Mutating a nanobody against a CENP-V/GFA domain protein

Our target is a CENP-V/GFA domain-containing protein from sordariomyceta: MPSTRSEDWKSNPPYARPRDEPFTNTLRGSCHCGQVVYHLSRDRPLASKYCHCTDCQTLHGAPFQWAAIFEKHHVAFDRGVEGLAFYSAADKEPAHGLPCKVSCARCGSRIMDEGRNMVLLFPALVEFEGDEEVKANFAPEMHIFYTRRVVDITDGKPKWAGLNDKSELVGETR

We start from this nanobody, with both chains numbered sequentially: QVQLVESGGGLVQVGGSLRLSCVVSGSNFSTNAVGWYRQAPGKRREMVADITRSGGTYYAGSVKGRFTISRDNAKKTSYLQMNNVKPEDTGVYYCRLVLYDDYWGQGTQVTVSS

Predicted starting complex, target first:
């Protein structure tokens, strides 16, 4: 039997722990109802941003999305993978198709946005347990799609009209 | 259009030091995280270290305390200082703009000899 694409993704991070490298539970994240639990093997994301785009506003019911970027092999679900719901925003279909919106099917908590090699995690789900140094590692470094904002944020961080590598700086910066 | 060029690899004795450089052109270097990765023969490419645009660093456990990643935004360059090298550090070292999966360098060989 040739391999199938749908089964392959379930055998790989973040849906399973990496097979060829150690994974140390460094931080824990969970949905509101507790059904979905994941761990991070590191305490610092590769990037952290506020996204003001209308898709983020609509999908999260919020003025913007706070997202922290990790590689897939730094994230592992420990509980609740069978209770995840998938949404392919590009196709508008409830299916696992990358890029993919992933949520808890029971409580609706937004768990992650899954790309080909990266995941966007939402620090609001991460359990910092009062460790302000680790929490500061997740502080946003910039705003993207700021022209779509519904609220001004005066935090001294760069504010980009679209993506930071492909758009102009449009807001207050320090 | 984005190009990443690694340099500084070579033969180094166990316990020695080596400094790798990654020069990036054709990108907004200062707005992106930079990562160093390595691949030993027969193994998957693994993360070694990365540095965010604001200078926050992270290291794989196998290199923490021995390697130091840095960046010079004016020169669009990232450095990987490798100290107290071990035989398991042997491999091809690549740099990457972390948010661009298609933007890898060609790699530079590091060989640790006893």

Every structure and effect you will meet here comes from computation, and none has been confirmed by experiment.

We begin with R96T and Y100R, both in the nanobody's CDR3. It seems from the prediction that this mutant binds less strongly than its parent, the starting design. Our R96 forms a salt bridge with the target's E71, while our Y100 has no consistent partner. Threonine is short and uncharged, so it cannot keep that bridge. That is a plausible cause, but two things change at once and the mutant cannot be placed reliably on the target.

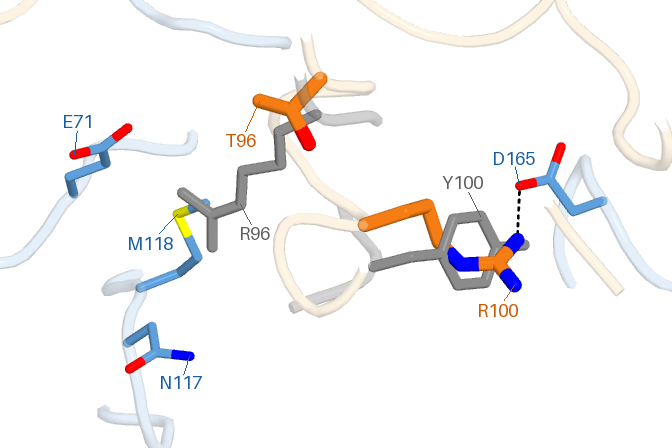
R96T and Y100R are shown with old side chains in gray, new ones in orange, and target residues E71, N117, M118 and D165 in blue. Here and below, any dashes link polar atoms that lie close in one sampled model; the text counts only contacts that most of the models share.

Back on the starting design, we take N28L in CDR1 with D50W in CDR2. Against the target, this mutant is predicted to perform far worse than the parent. Our N28 hydrogen bonds to the backbone of target D165, and our D50 pairs with target R42 while resting against L46. Leucine cannot make that hydrogen bond, and tryptophan replaces a small acid with a large neutral ring. No dependable complex emerges, and either mutation could be responsible.

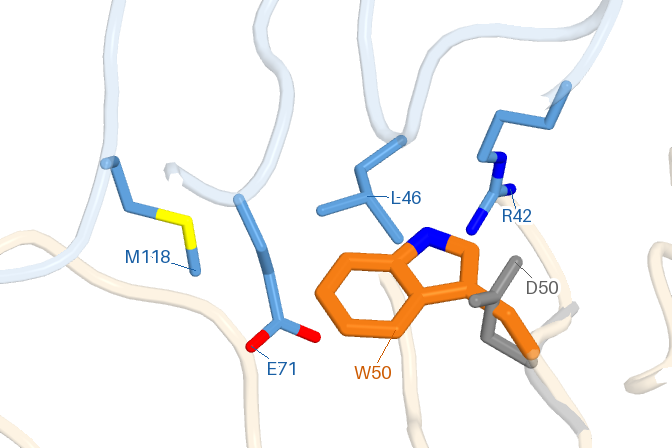
D50W is laid onto the parent's pose, near target R42, L46, E71 and M118.

Now consider T31V in CDR1 with S54R in CDR2. Predicted binding worsens sharply. In the parent, T31 lies against target W160 and hydrogen bonds through its backbone to N164, while S54 only grazes target E141. You might expect arginine to welcome a nearby glutamate, yet the mutant finds no convincing position. Perhaps arginine is too large here, or perhaps position 31 misses its hydroxyl.

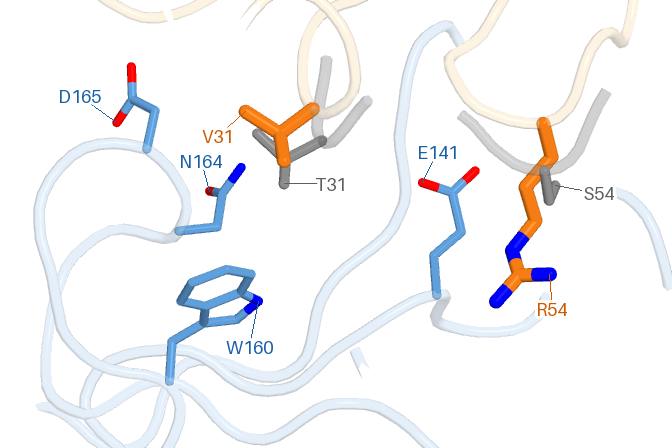
T31V and S54R appear with target E141, W160, N164 and D165.

Next come D50F and Y58E, both in CDR2. The computed affinity is lower than the parent's. Phenylalanine removes the charge that pairs with target R42. Glutamate removes a tyrosine that leans on that same arginine and hydrogen bonds to the backbone of target S41. The mutant's placement is uncertain, but an acid at 58 apparently does not make up for these losses.

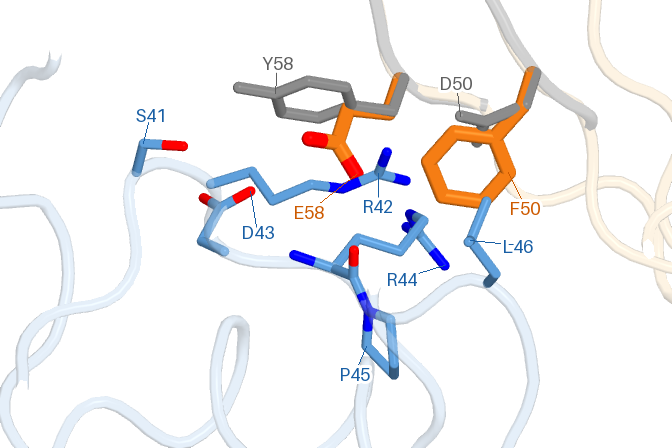
D50F and Y58E are overlaid on the parent's pose, beside target residues S41 through L46.

We turn to T31S in CDR1 with D102L in CDR3. This mutant's modelled affinity probably rises far above the parent's. Our D102 has no stable contact, whereas leucine settles against target N117 and M118. Serine at 31 loosens threonine's contacts, just brushing target M142, W160, N164 and D165. Elsewhere, our N32 and Y37 gain hydrogen bonds to target D165 and H73 respectively, and our framework R44 meets target D20. A hydrophobic side chain beside methionine is an attractive explanation, although we cannot separate the two mutations. Both go forward into the new parent.

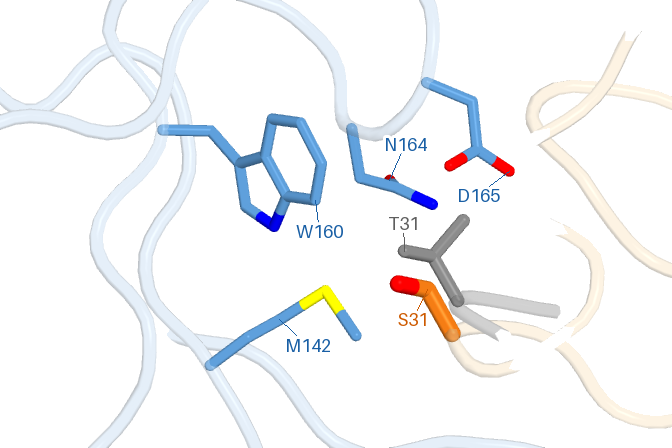
T31S is shown among target M142, W160, N164 and D165.

On this background we have Y58N in CDR2 with Y100Q in CDR3. The mutant is expected to bind less avidly than the parent. Asparagine at 58 still touches target R42, but with less surface than a ring offers. Our Y100, which now lies along target K166 and hydrogen bonds to it, gives way to a glutamine that bonds to D165. Our A33 also loses target L46, and our Y37 loses its bond to H73. Smaller amides may simply be poor substitutes for one or both rings.

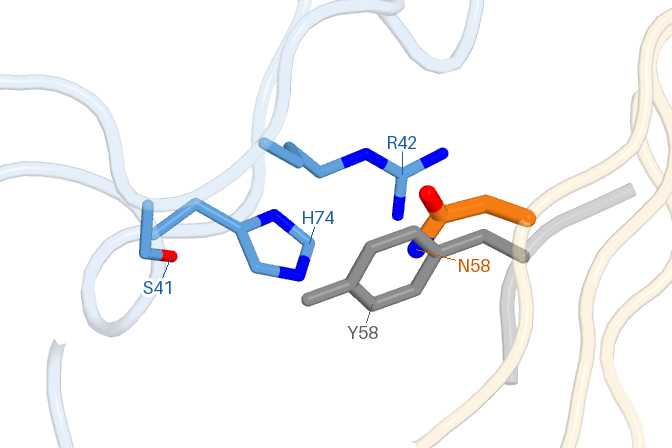
Y58N appears beside target S41, R42 and H74.

Here is a single mutation in CDR2, G56V. It seems to leave predicted binding much weaker than the parent's. The glycine makes only glancing contact with the target's R44, and with valine no trustworthy arrangement is found. So light a contact does not explain the drop. The loop may need glycine's backbone freedom, or may have no room for a branched side chain.

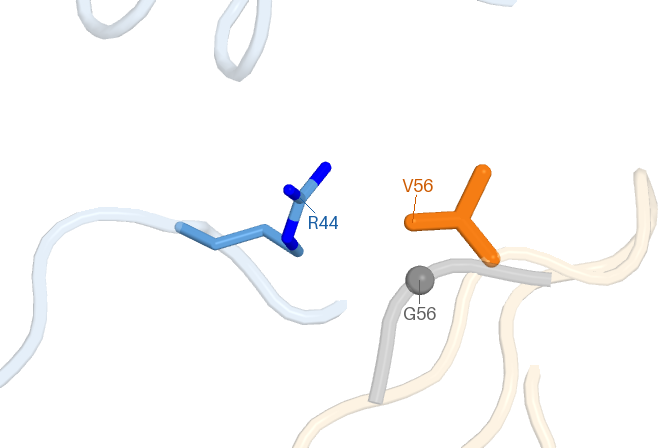
G56V is shown next to the target's R44.

Now take S31N in CDR1 with R53A in CDR2. Against the target, this mutant is computed to perform better than the parent. Asparagine sits against target W160 and N164, which serine only brushes. Alanine gives up most of arginine's contact with target E141, but its neighbours step in: our T52 hydrogen bonds to E141, and our S54 nestles against it and adds a backbone hydrogen bond. Our Y37 does lose its bond to target H73. Removing the long arginine may let the loop approach the glutamate more closely. We carry both mutations forward.

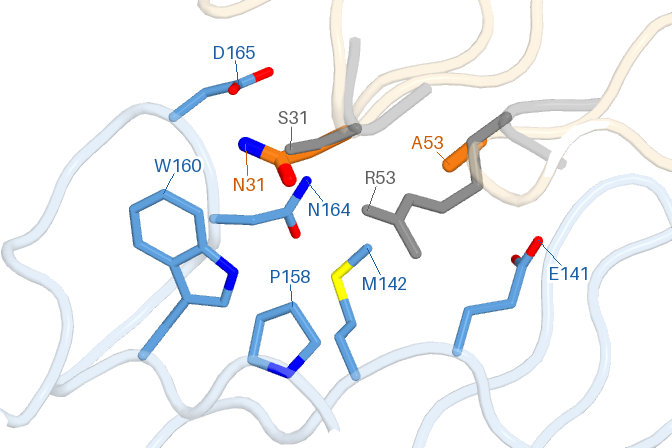
S31N and R53A appear with target E141, M142, W160, N164 and D165.

Next is N28L alone, in CDR1. Predicted binding holds. Leucine rests against target D165, as asparagine does in this parent. Other contacts shuffle: our L99 moves from target D165 to I69 and M118, and our Y37 loses its hydrogen bond to E71. The parent keeps N28. This tolerance points to D50W as the likelier problem in the earlier pair, although the background has changed.

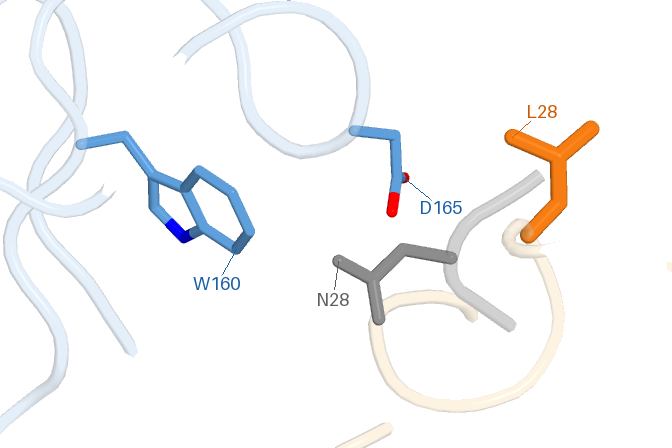
N28L is shown with target W160 and D165.

What about A53G, in CDR2? Its computed affinity is lower than the parent's. Alanine's faint contact with target E141 disappears, along with our T52's hydrogen bond to that glutamate. In CDR1, our N28 and N31 lose contact with target D165 and W160 respectively. Our Y58 gains a bond to the backbone of target S41, evidently without making up the difference. A reasonable inference is that glycine makes the loop too flexible to hold its neighbours in place.

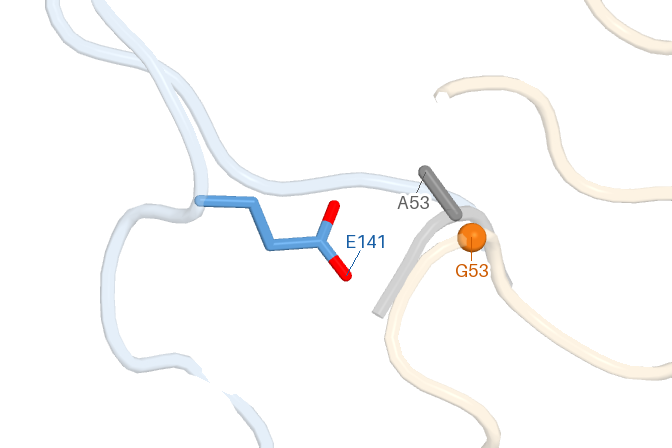
A53G appears beside target E141.

We move to N31S in CDR1 with Y58R in CDR2. The modelled affinity probably sinks below the parent's. Serine trades asparagine's packing against target W160 and N164 for contact with M142 and hydrogen bonds to N164 and D165. At 58, tyrosine lies against the target's R42 and R44. Arginine reaches the backbone of target S41, but it also puts a positive charge beside R42. Repulsion is a natural suspect, though this pair alone cannot establish it.

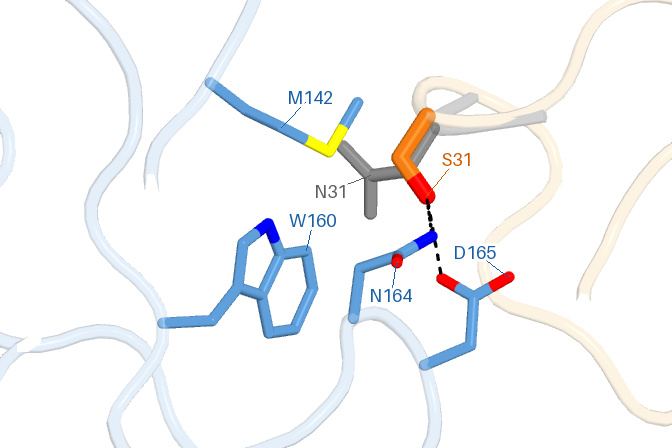
N31S is shown among target M142, W160, N164 and D165.

Now we have two neighbours in CDR3, L99Y and Y100D. This mutant is expected to bind about as well as the parent. Tyrosine at 99 keeps leucine's contact with target D165 and adds K166. Aspartate at 100 exchanges the ring's packing against target L163 and K166 for a salt bridge with that lysine. The gains and losses may roughly cancel, and the parent stays as it is.

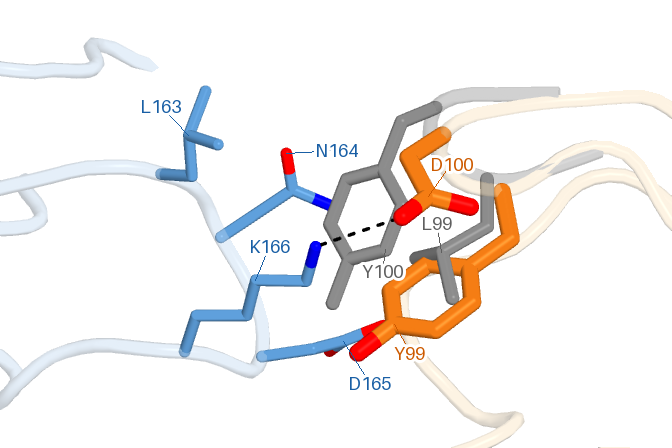
L99Y and Y100D appear along target L163, N164, D165 and K166.

Then come N28Y in CDR1 and T52L in CDR2. In the prediction, this mutant seems to bind less strongly than the parent. Position 28 touches target D165 with either side chain. Leucine at 52 finds the target's R44 and L46, but cannot make threonine's hydrogen bond to E141, and our S54 loses its bonds to E141 too. Our N31 also slips off target W160. The new hydrophobic contact probably does not repay the lost polar network, though N28Y may contribute.

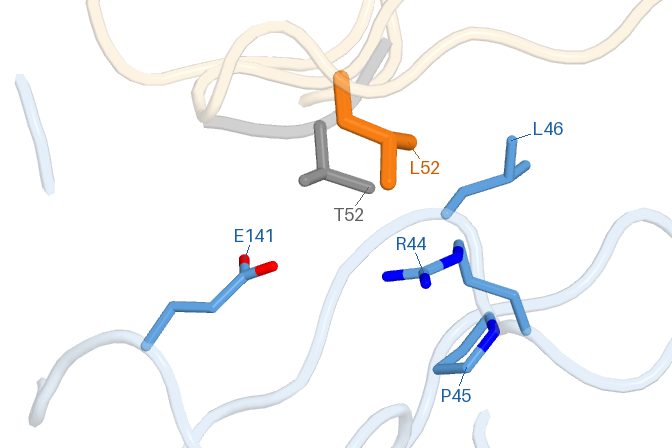
T52L is shown with the target's R44, P45, L46 and E141.

Take Y58R by itself, in CDR2. Against the target, it is predicted to perform far worse than the parent. Once again, a ring lying against the target's R42 and R44 becomes a positive charge close to R42, with a bond to the backbone of S41. Our T52 and the backbone of our S54 lose their bonds to target E141, and our A33 leaves L46. This time the loss belongs to one mutation, and we can infer that like charges are unsettling CDR2.

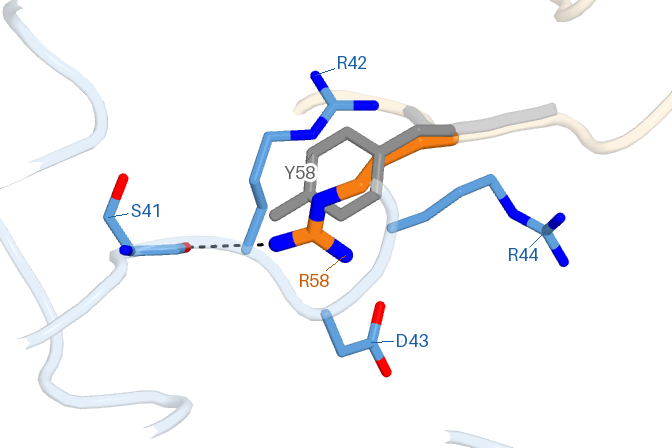
Y58R appears beside the target's S41, R42, D43 and R44.

Staying in CDR2, we have D50Y. Computed binding worsens greatly. Tyrosine cannot reproduce aspartate's salt bridge with target R42, it may crowd L46, and the mutant has no reliable fit. Every mutant with an aromatic residue at 50 has now fallen behind its parent, although we cannot tell lost charge from added bulk.

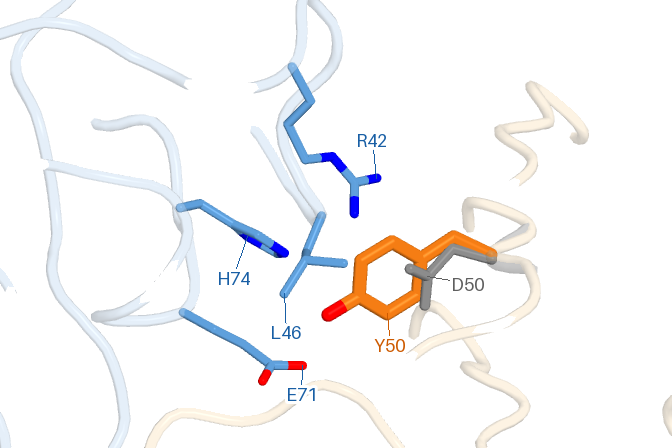
D50Y is laid onto the parent's pose, near target R42, L46, E71 and H74.

Now take N31S by itself, in CDR1. Its predicted affinity is higher than the parent's. Asparagine rests against target W160 and N164. Serine concentrates on N164, touching it and hydrogen bonding through both backbone and side chain, while our T52 gains contact with the target's R44. A small hydroxyl appears to suit this spot, which also suggests that Y58R is what holds back the earlier pair. We keep the serine.

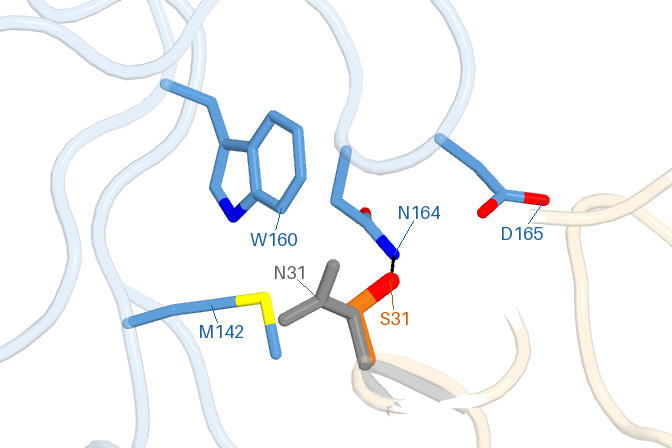
N31S is shown with target M142, W160, N164 and D165.

That mutant is the best design overall, and it is predicted to bind far better than the start, with a confidently modelled interface. It carries T31S, R53A and D102L: QVQLVESGGGLVQVGGSLRLSCVVSGSNFSSNAVGWYRQAPGKRREMVADITASGGTYYAGSVKGRFTISRDNAKKTSYLQMNNVKPEDTGVYYCRLVLYDLYWGQGTQVTVSS

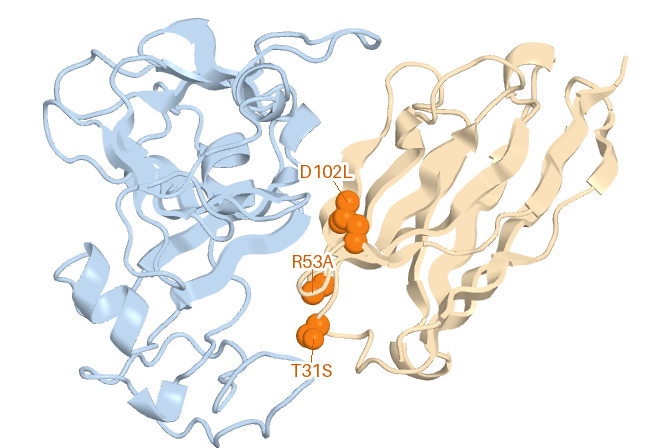
The whole final complex has the target in pale blue, the nanobody in pale orange, and the side chains that differ from the start as orange spheres.

So what does this target want? In CDR2, the predictions favor a small acid at 50 and a tyrosine at 58, both facing target R42, with glycine at 56. They favor the small hydroxyl residues T52 and S54 for hydrogen bonding to target E141, with alanine between them. That alanine earns its own credit, since R53A is all that separates the best design from the weaker-ranked T31S and D102L mutant.

In CDR1, they favor serine at 31, bonded to target N164. In CDR3, the favored design pairs R96 with target E71 and D101 with target R116, and sets the hydrophobic V98 and L102 against target M118, although none of these is tested alone. Positions 28, 99 and 100 accept some substitutions without gain.

The predictions argue against aromatic bulk at 50, positive charge at 58, valine at 56, and either arginine or glycine at 53. They also suggest that you should not trade away the hydrogen bonds around target E141 for extra contact elsewhere.